# Mutating an antibody Fv against a universal stress protein

The starting design was an antibody Fv set against a universal stress protein, mainly along one strand of the target and the loops around it.

Target sequence: MKDILIAVDGSAKTISKGMRLSVAKTLSNVCPDSKILFCQITDKNIIELDIDLFFKYDHLLCGTKADIDLIYSIDDFDHKFLITDNSNIESSENLNVILY

Starting design: VH: EVQLVESGAEVKKPGASVKVSCKASGYNFTRGRMHWVRQAPGQRLEWMGWIFPAIEQEKYSQKFQDRVTITRDTSASTAYMELSSLRSEDTAIYYCARSPPVQTPESLSNNHIYLDYWGQGTLVTVSS VL: QSALTQPASVSGSPGQSITISCTGTSSDVEYFDGVSWFQQHPGKAPKLMLYDVSKRPSGVSSRFSGSKSGNTASLTISGLQAEDEADYYCSSSDNYDTVVFGGGTKLTVL

Computed backbone of the complex, before any changes:
Amino acid sequence: MKDILIAVDGSAKTISKGMRLSVAKTLSNVCPDSKILFCQITDKNIIELDIDLFFKYDHLLCGTKADIDLIYSIDDFDHKFLITDNSNIESSENLNVILY
Amino acid sequence: EVQLVESGAEVKKPGASVKVSCKASGYNFTRGRMHWVRQAPGQRLEWMGWIFPAIEQEKYSQKFQDRVTITRDTSASTAYMELSSLRSEDTAIYYCARSPPVQTPESLSNNHIYLDYWGQGTLVTVSS
Amino acid sequence: QSALTQPASVSGSPGQSITISCTGTSSDVEYFDGVSWFQQHPGKAPKLMLYDVSKRPSGVSSRFSGSKSGNTASLTISGLQAEDEADYYCSSSDNYDTVVFGGGTKLTVL
């Protein structure tokens, strides 16, 4: 059993088809019995998202500039994923960046 | 049924510390945030801070940030609030309260925090 | 610092409707769109009556309703009953990050 963090960049106000496809692909690549924390990264904190609502509603994101340092401070996950359209953010040993 | 059960009343001297516990049941403790709110006798509610137990992320009110520490034990589904350097003005009832474990379209149209379940309150009396 | 202003007291007779206001007084009122209301009887914990301006939790009477116009949210209690006598607090979150409470309103039922 794995602990997985899947974070979306909260700077987008509207959830795009590309973002949804990237999240869906990420979900399909994790072990079926994984414990998943699904969230957005905002300018001040991490806010939980419901996966089912994420695929139903377009306006669940804050639209504030994401502070990526928030995700780097998080320990205790086997894998961390960040779904973003910011091409200036690169994957590292502790963070898998997925561009949409 | 969601329940938040707090530890018993405390009597402290000025300069001491107090640690209040809040045991959660009826939901997944790692989801949503746990808040601490106090109320001095006859006074308004004061927000002190929150913890997001899944990742141990905290935020503190500017008023309390130098003296308050909020922690959790996920295996015990319990949040803690510790207030140090107590003064007589800290005599109050201390509540834990949760905000919802997930964002919903209703709350996310404004992306607001609201406190849906509260503990019974813990009276802390600070007297010399 | 954000502040929420409420009248100190309101009163009404059984069967009447009353309204309690909550006004954002800070220049940071951009997040005032989501307001919660709490009822507190003496010696009891606050109880959530409304969230997100007008949404009622399960078990809260439809006599409690909420609205917002500009920077002012309102809690309306129709069919006032003796048991409605309590303190009422509004609350909002400041910039998705912190929580602020109004000063409270004492409702007296005459």

All structures here were computed, and every binding outcome is a prediction from a modelled interface, not a measurement. Residues are numbered sequentially along each chain, not by an antibody scheme.

CDR-H1 supplied polar contacts. Heavy-chain R31 formed a salt bridge with target E48, the G32 backbone hydrogen-bonded to the same glutamate, and R33 bonded to target N45 and the backbone of target I46. In CDR-H2, heavy-chain F52, A54 and I55 covered a hydrophobic patch of target L37, I46, I74 and F77. In CDR-H3, heavy-chain Q103, P105 and L108 reached target I47, L49, L53, Y57 and L60. Light-chain Y96 and D97 sat around target N45.

## Candidate 1: heavy-chain Q103→S and light-chain D97→V

Predicted binding under heavy-chain Q103→S and light-chain D97→V was improved. The glutamine had rested on target I47 and L49, whereas the serine met D50. The valine gave up the aspartate's contact with target K44 and its hydrogen bond to N45.

The pose shifted, and heavy-chain R33 lost its hydrogen bonds. However, heavy-chain V102 gained a backbone-to-backbone bond with target D50, while heavy-chain P101 and P105 reached target D50 and H59, respectively. Closer seating of CDR-H3 may explain the gain, though neither mutation was tested alone. Both were carried forward.

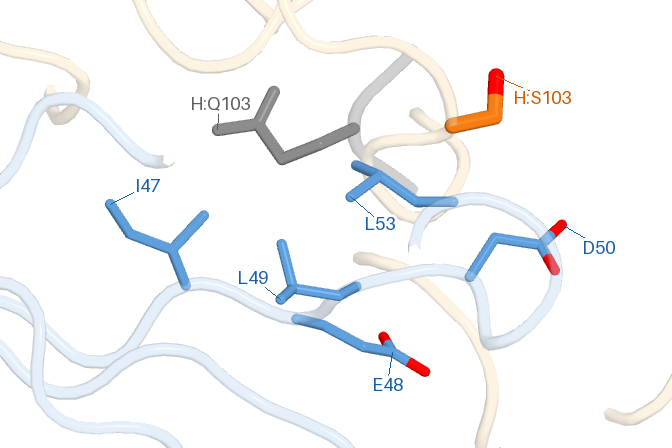
Heavy-chain Q103→S, with the old side chain in gray, the new one in orange, and target I47, E48, L49, D50 and L53 in blue. Here and below, any dashes link polar atoms that lie close in one sampled model; the text counts only contacts that most of the models share.

## Candidate 2: heavy-chain R33→Y

Heavy-chain R33→Y was a large predicted regression from the running best. The arginine had only grazed target I46, yet with tyrosine the complex could not be modelled reliably. The contacts did not explain the loss.

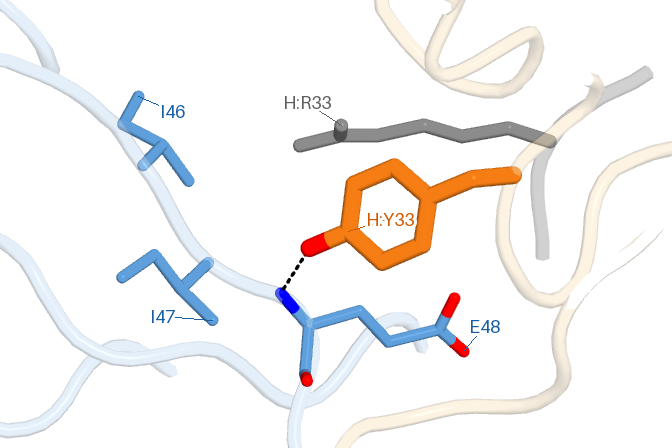
Heavy-chain R33→Y beside target I46, I47 and E48.

## Candidate 3: heavy-chain S103→H

Predicted affinity with heavy-chain S103→H was severely compromised. The serine had lain against target D50, and the histidine variant found no dependable pose. Glutamine had fitted here in the starting pose, but the shifted loop may have left too little room for a rigid ring.

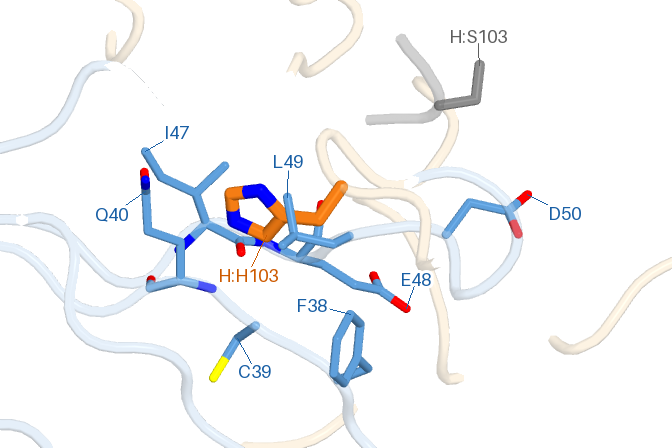
Heavy-chain S103→H laid onto the earlier design's pose, near target Q40, I47, E48, L49 and D50.

## Candidate 4: heavy-chain S109→D and light-chain D94→L

With heavy-chain S109→D and light-chain D94→L, computed binding held about level. The serine had brushed target C62, and the aspartate settled against L61. Light-chain position 94 made no consistent target contact with either side chain. Neither mutation was kept.

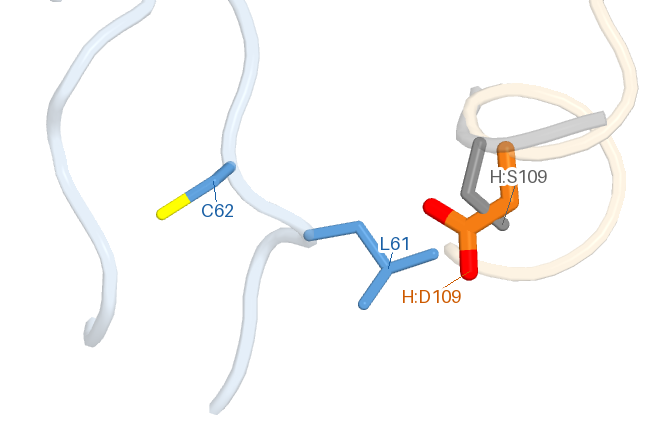
Heavy-chain S109→D beside target L61 and C62.

## Candidate 5: heavy-chain F52→R, A54→D and S109→R

Heavy-chain F52→R, A54→D and S109→R were predicted to strongly disfavor complex formation. The phenylalanine had pressed on target L37 and E48, while the alanine had skimmed target K35 and F77, and the serine target C62. No reliable pose remained. Placing charges against a largely hydrophobic patch was a plausible cause, but the effects could not be separated.

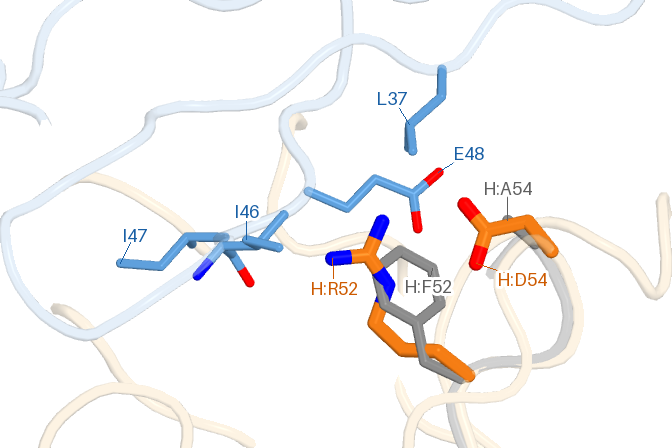
Heavy-chain F52→R and A54→D laid onto the earlier design's pose, with target L37, I46, I47 and E48.

## Candidate 6: heavy-chain P53→I

Modelled binding under heavy-chain P53→I was improved. Neither proline nor isoleucine held a contact with the target, but their neighbors gained some: heavy-chain F52 and I55 now met target I46, and heavy-chain A54 met target L37. Removing proline's backbone constraint may have let CDR-H2 settle onto the hydrophobic patch. The mutation joined the running best.

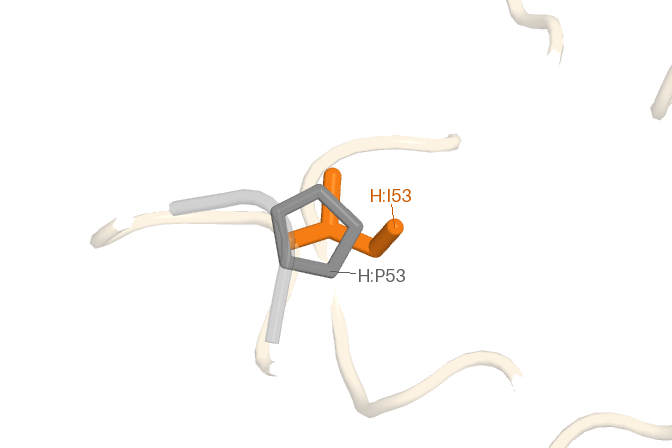
Heavy-chain P53→I, with no target residue close enough to be drawn.

## Candidate 7: heavy-chain S109→D

Heavy-chain S109→D alone gave essentially no predicted change from the running best. The serine had no lasting target contact in this design, and the aspartate again leaned on target L61. That contact apparently added little, and the serine stayed.

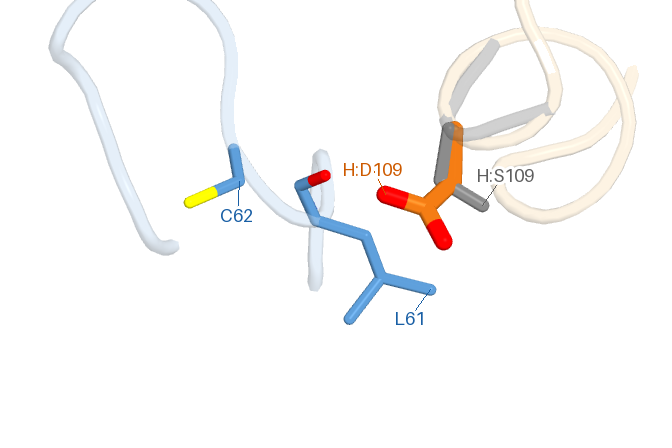
Heavy-chain S109→D near target L61 and C62.

## Candidate 8: light-chain P57→A

Expected affinity with light-chain P57→A was about unaltered. This CDR-L2 position engaged the target neither before nor after, consistent with its lack of effect. The mutation was not kept.

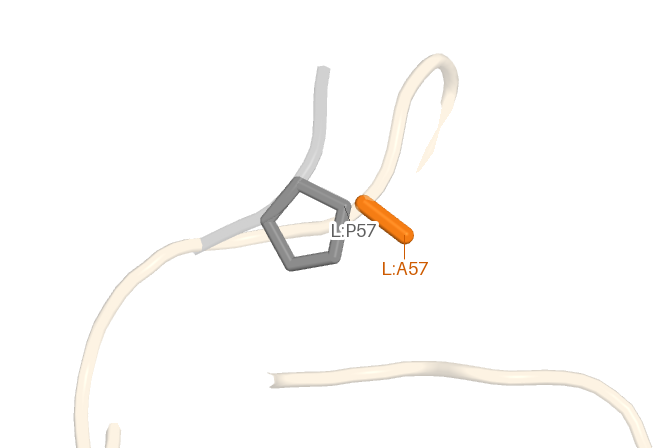
Light-chain P57→A, with no target residue within drawing range.

## Candidate 9: heavy-chain G32→L

With heavy-chain G32→L, predicted binding worsened sharply. The glycine's backbone hydrogen bond to target E48 gave way to a glancing contact, and heavy-chain A54 came off target L37. The loop probably needed glycine's small size or flexibility to bring its backbone up to the glutamate.

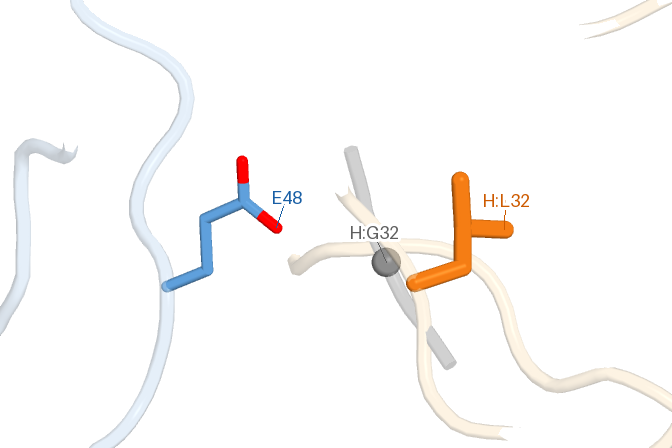
Heavy-chain G32→L beside target E48.

## Candidate 10: heavy-chain R33→Y and E56→G, light-chain D94→L

Heavy-chain R33→Y and E56→G with light-chain D94→L were predicted to favor complex formation. Where the arginine had barely reached target I46, the tyrosine lay against target E48 and hydrogen-bonded to its backbone. The other mutated positions had no stable target contact before or after. Heavy-chain L108 gained target L60, and heavy-chain I55 lost target F77.

The same tyrosine had fared very poorly in candidate 2, so its effect appeared to depend on context. Heavy-chain I53, acquired in between, or the accompanying mutations may have helped accommodate it. All three mutations were carried forward.

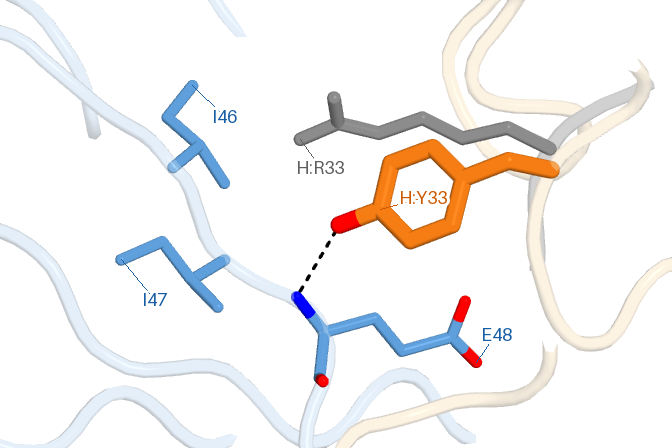
Heavy-chain R33→Y with target I46, I47 and E48.

## Candidate 11: heavy-chain L108→R

Computed binding under heavy-chain L108→R was greatly impaired. The leucine had nestled among target Q40, I47, L49 and L60, whereas the arginine lay against H59 and C62 in a shifted pose. Heavy-chain Y33 lost its packing on target E48, and heavy-chain P101 left target L49 and D50. The mostly nonpolar pocket probably could not house a long, charged side chain.

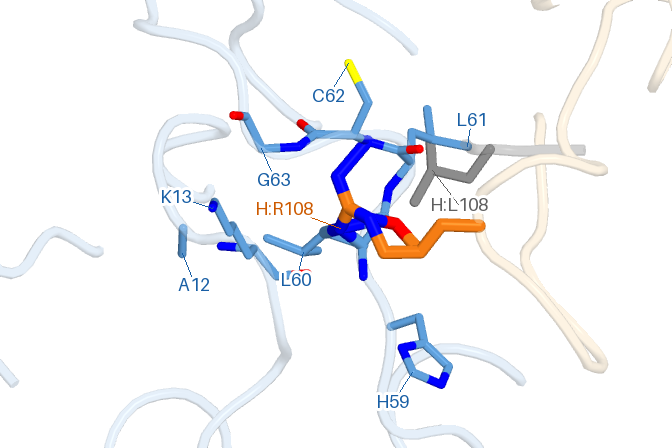
Heavy-chain L108→R with the old binder laid onto the new pose, near target H59, L60, L61 and C62.

## Candidate 12: heavy-chain V102→L, P105→S and S109→Q

Heavy-chain V102→L, P105→S and S109→Q marked a large predicted regression from the running best. The leucine kept valine's backbone bonds to target E48 and D50 and added contact with I47 and L61. The new serine traded proline's packing on target Y57 and H59 for backbone bonds with D58 and H59. The glutamine lost the contact its predecessor had made with target L61.

The pose moved, drawing heavy-chain L108 off target Q40 and I47, and heavy-chain S103 off target D50. These losses may have outweighed the new hydrogen bonds, though no single mutation could be blamed.

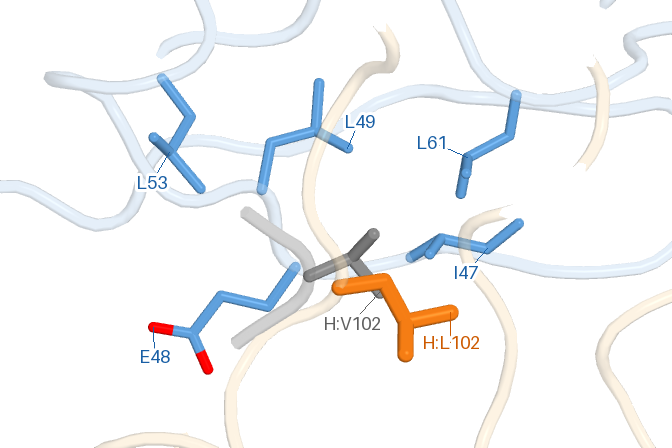
Heavy-chain V102→L among target I47, E48, L49, L53 and L61.

## Candidate 13: heavy-chain R31→F and G32→R

Modelled affinity with heavy-chain R31→F and G32→R was severely compromised. The original arginine had bonded to the backbone of target I36 and paired with E48, which the glycine backbone also held. The variant could not be placed with confidence. Phenylalanine cannot form that salt bridge, and bulk at heavy-chain position 32 had already been costly, so either change could have contributed.

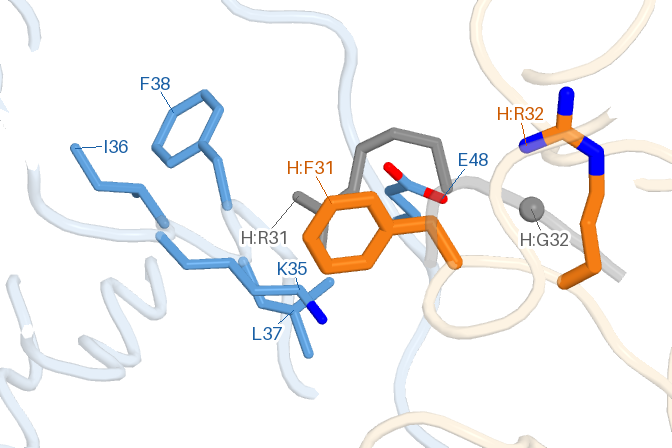
Heavy-chain R31→F and G32→R near target K35, I36, L37, F38 and E48.

## Candidate 14: heavy-chain P101→Q

With heavy-chain P101→Q, expected binding fell steeply. The proline had lain along target E48, L49 and D50, and glutamine yielded no trustworthy pose. The compact ring may have both fitted this surface and shaped CDR-H3 for the backbone pairing next to it.

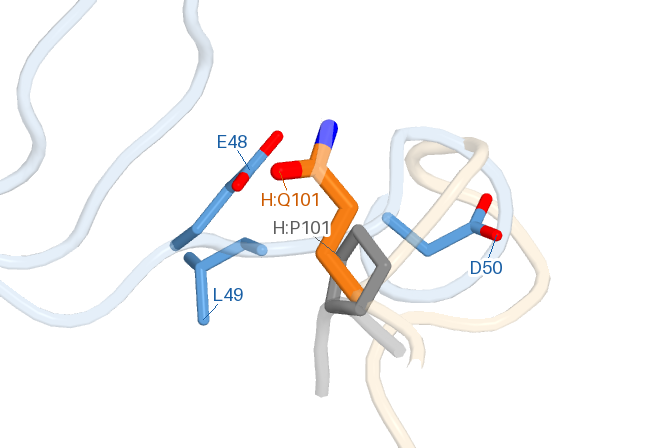
Heavy-chain P101→Q laid onto the earlier design's pose, beside target E48, L49 and D50.

## Candidate 15: heavy-chain R31→D and T104→L

Heavy-chain R31→D and T104→L strongly disfavored complex formation in the prediction. The arginine had held target I36 and E48, and the threonine had rested on target Y57. No convincing pose emerged. Repulsion between the aspartate and target E48 was a likely factor, although the larger leucine may also have interfered.

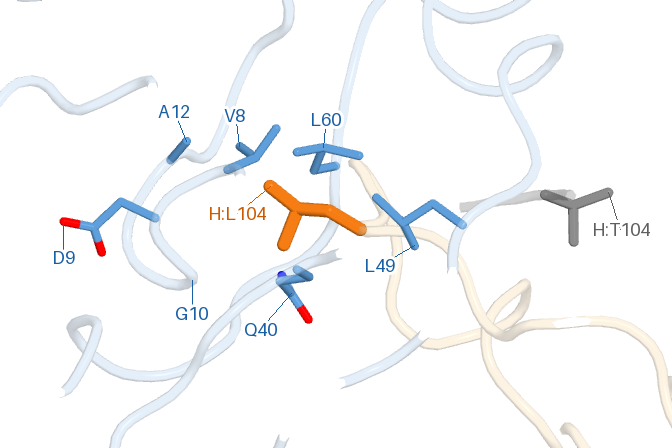
Heavy-chain T104→L laid onto the earlier design's pose, with target residues including Q40, L49 and L60.

## Candidate 16: heavy-chain F52→W and T104→S

Predicted binding under heavy-chain F52→W and T104→S was impaired. Tryptophan retained phenylalanine's contacts with target L37, I46 and E48, adding C39 and a hydrogen bond to E48. However, heavy-chain I55 exchanged target I46 for F77, and the serine only skimmed target L53 and Y57. The larger ring may have displaced its neighbor, or threonine's methyl group may have been needed against target Y57. Neither mutation was kept.

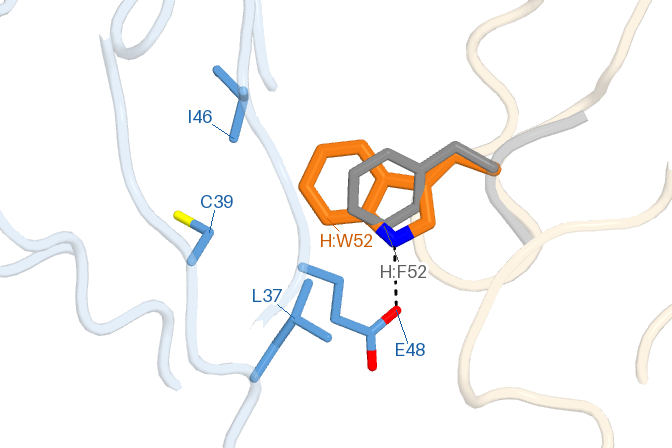
Heavy-chain F52→W beside target L37, C39, I46 and E48.

## The final design

Candidate 10 was the overall best, with predicted binding far better than the start and a confidently modelled interface. It carried heavy-chain R33→Y, P53→I, E56→G and Q103→S, with light-chain D94→L and D97→V.

Final sequence: VH: EVQLVESGAEVKKPGASVKVSCKASGYNFTRGYMHWVRQAPGQRLEWMGWIFIAIGQEKYSQKFQDRVTITRDTSASTAYMELSSLRSEDTAIYYCARSPPVSTPESLSNNHIYLDYWGQGTLVTVSS VL: QSALTQPASVSGSPGQSITISCTGTSSDVEYFDGVSWFQQHPGKAPKLMLYDVSKRPSGVSSRFSGSKSGNTASLTISGLQAEDEADYYCSSSLNYVTVVFGGGTKLTVL

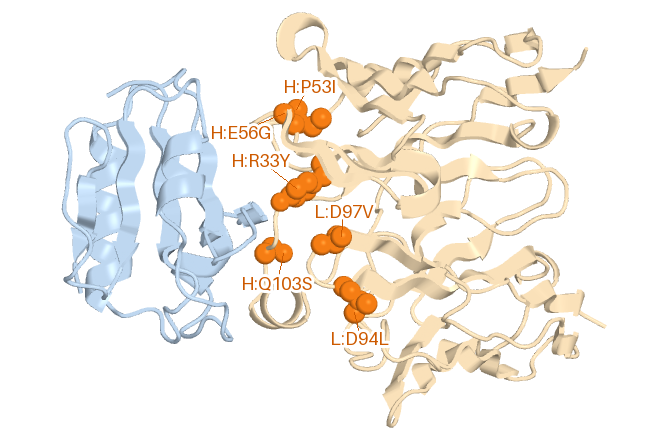
The whole final complex, with the target in pale blue, the binder in pale orange and the side chains that differ from the start as orange spheres.

## What this target wants from a binder

The predictions favored an interface centered on target E48. Heavy-chain R31 supplied a positive partner, G32 an unobstructed backbone, and Y33 an aromatic contact that was tolerated only alongside other mutations. In CDR-H3, they favored a compact heavy-chain P101 and a small S103 on either side of V102, whose backbone paired with target E48 and D50.

Around that center, the favored contacts were mostly nonpolar. Heavy-chain F52, A54 and I55 covered target L37, I46 and I74, probably helped by replacing the proline within their loop. Heavy-chain L108 sat among target Q40, I47, L49 and L60, while heavy-chain T104 and P105 rested on target Y57. Light-chain N95 bonded through its backbone to target N45, and light-chain Y96 lay on target I47.

The predictions disfavored bulk at heavy-chain position 32, glutamine at 101, histidine at 103 and arginine at 108. They also disfavored combinations that removed heavy-chain R31 or put charges on the hydrophobic face of CDR-H2. Added contacts were no guarantee of better predicted binding, particularly when existing packing was lost along the way.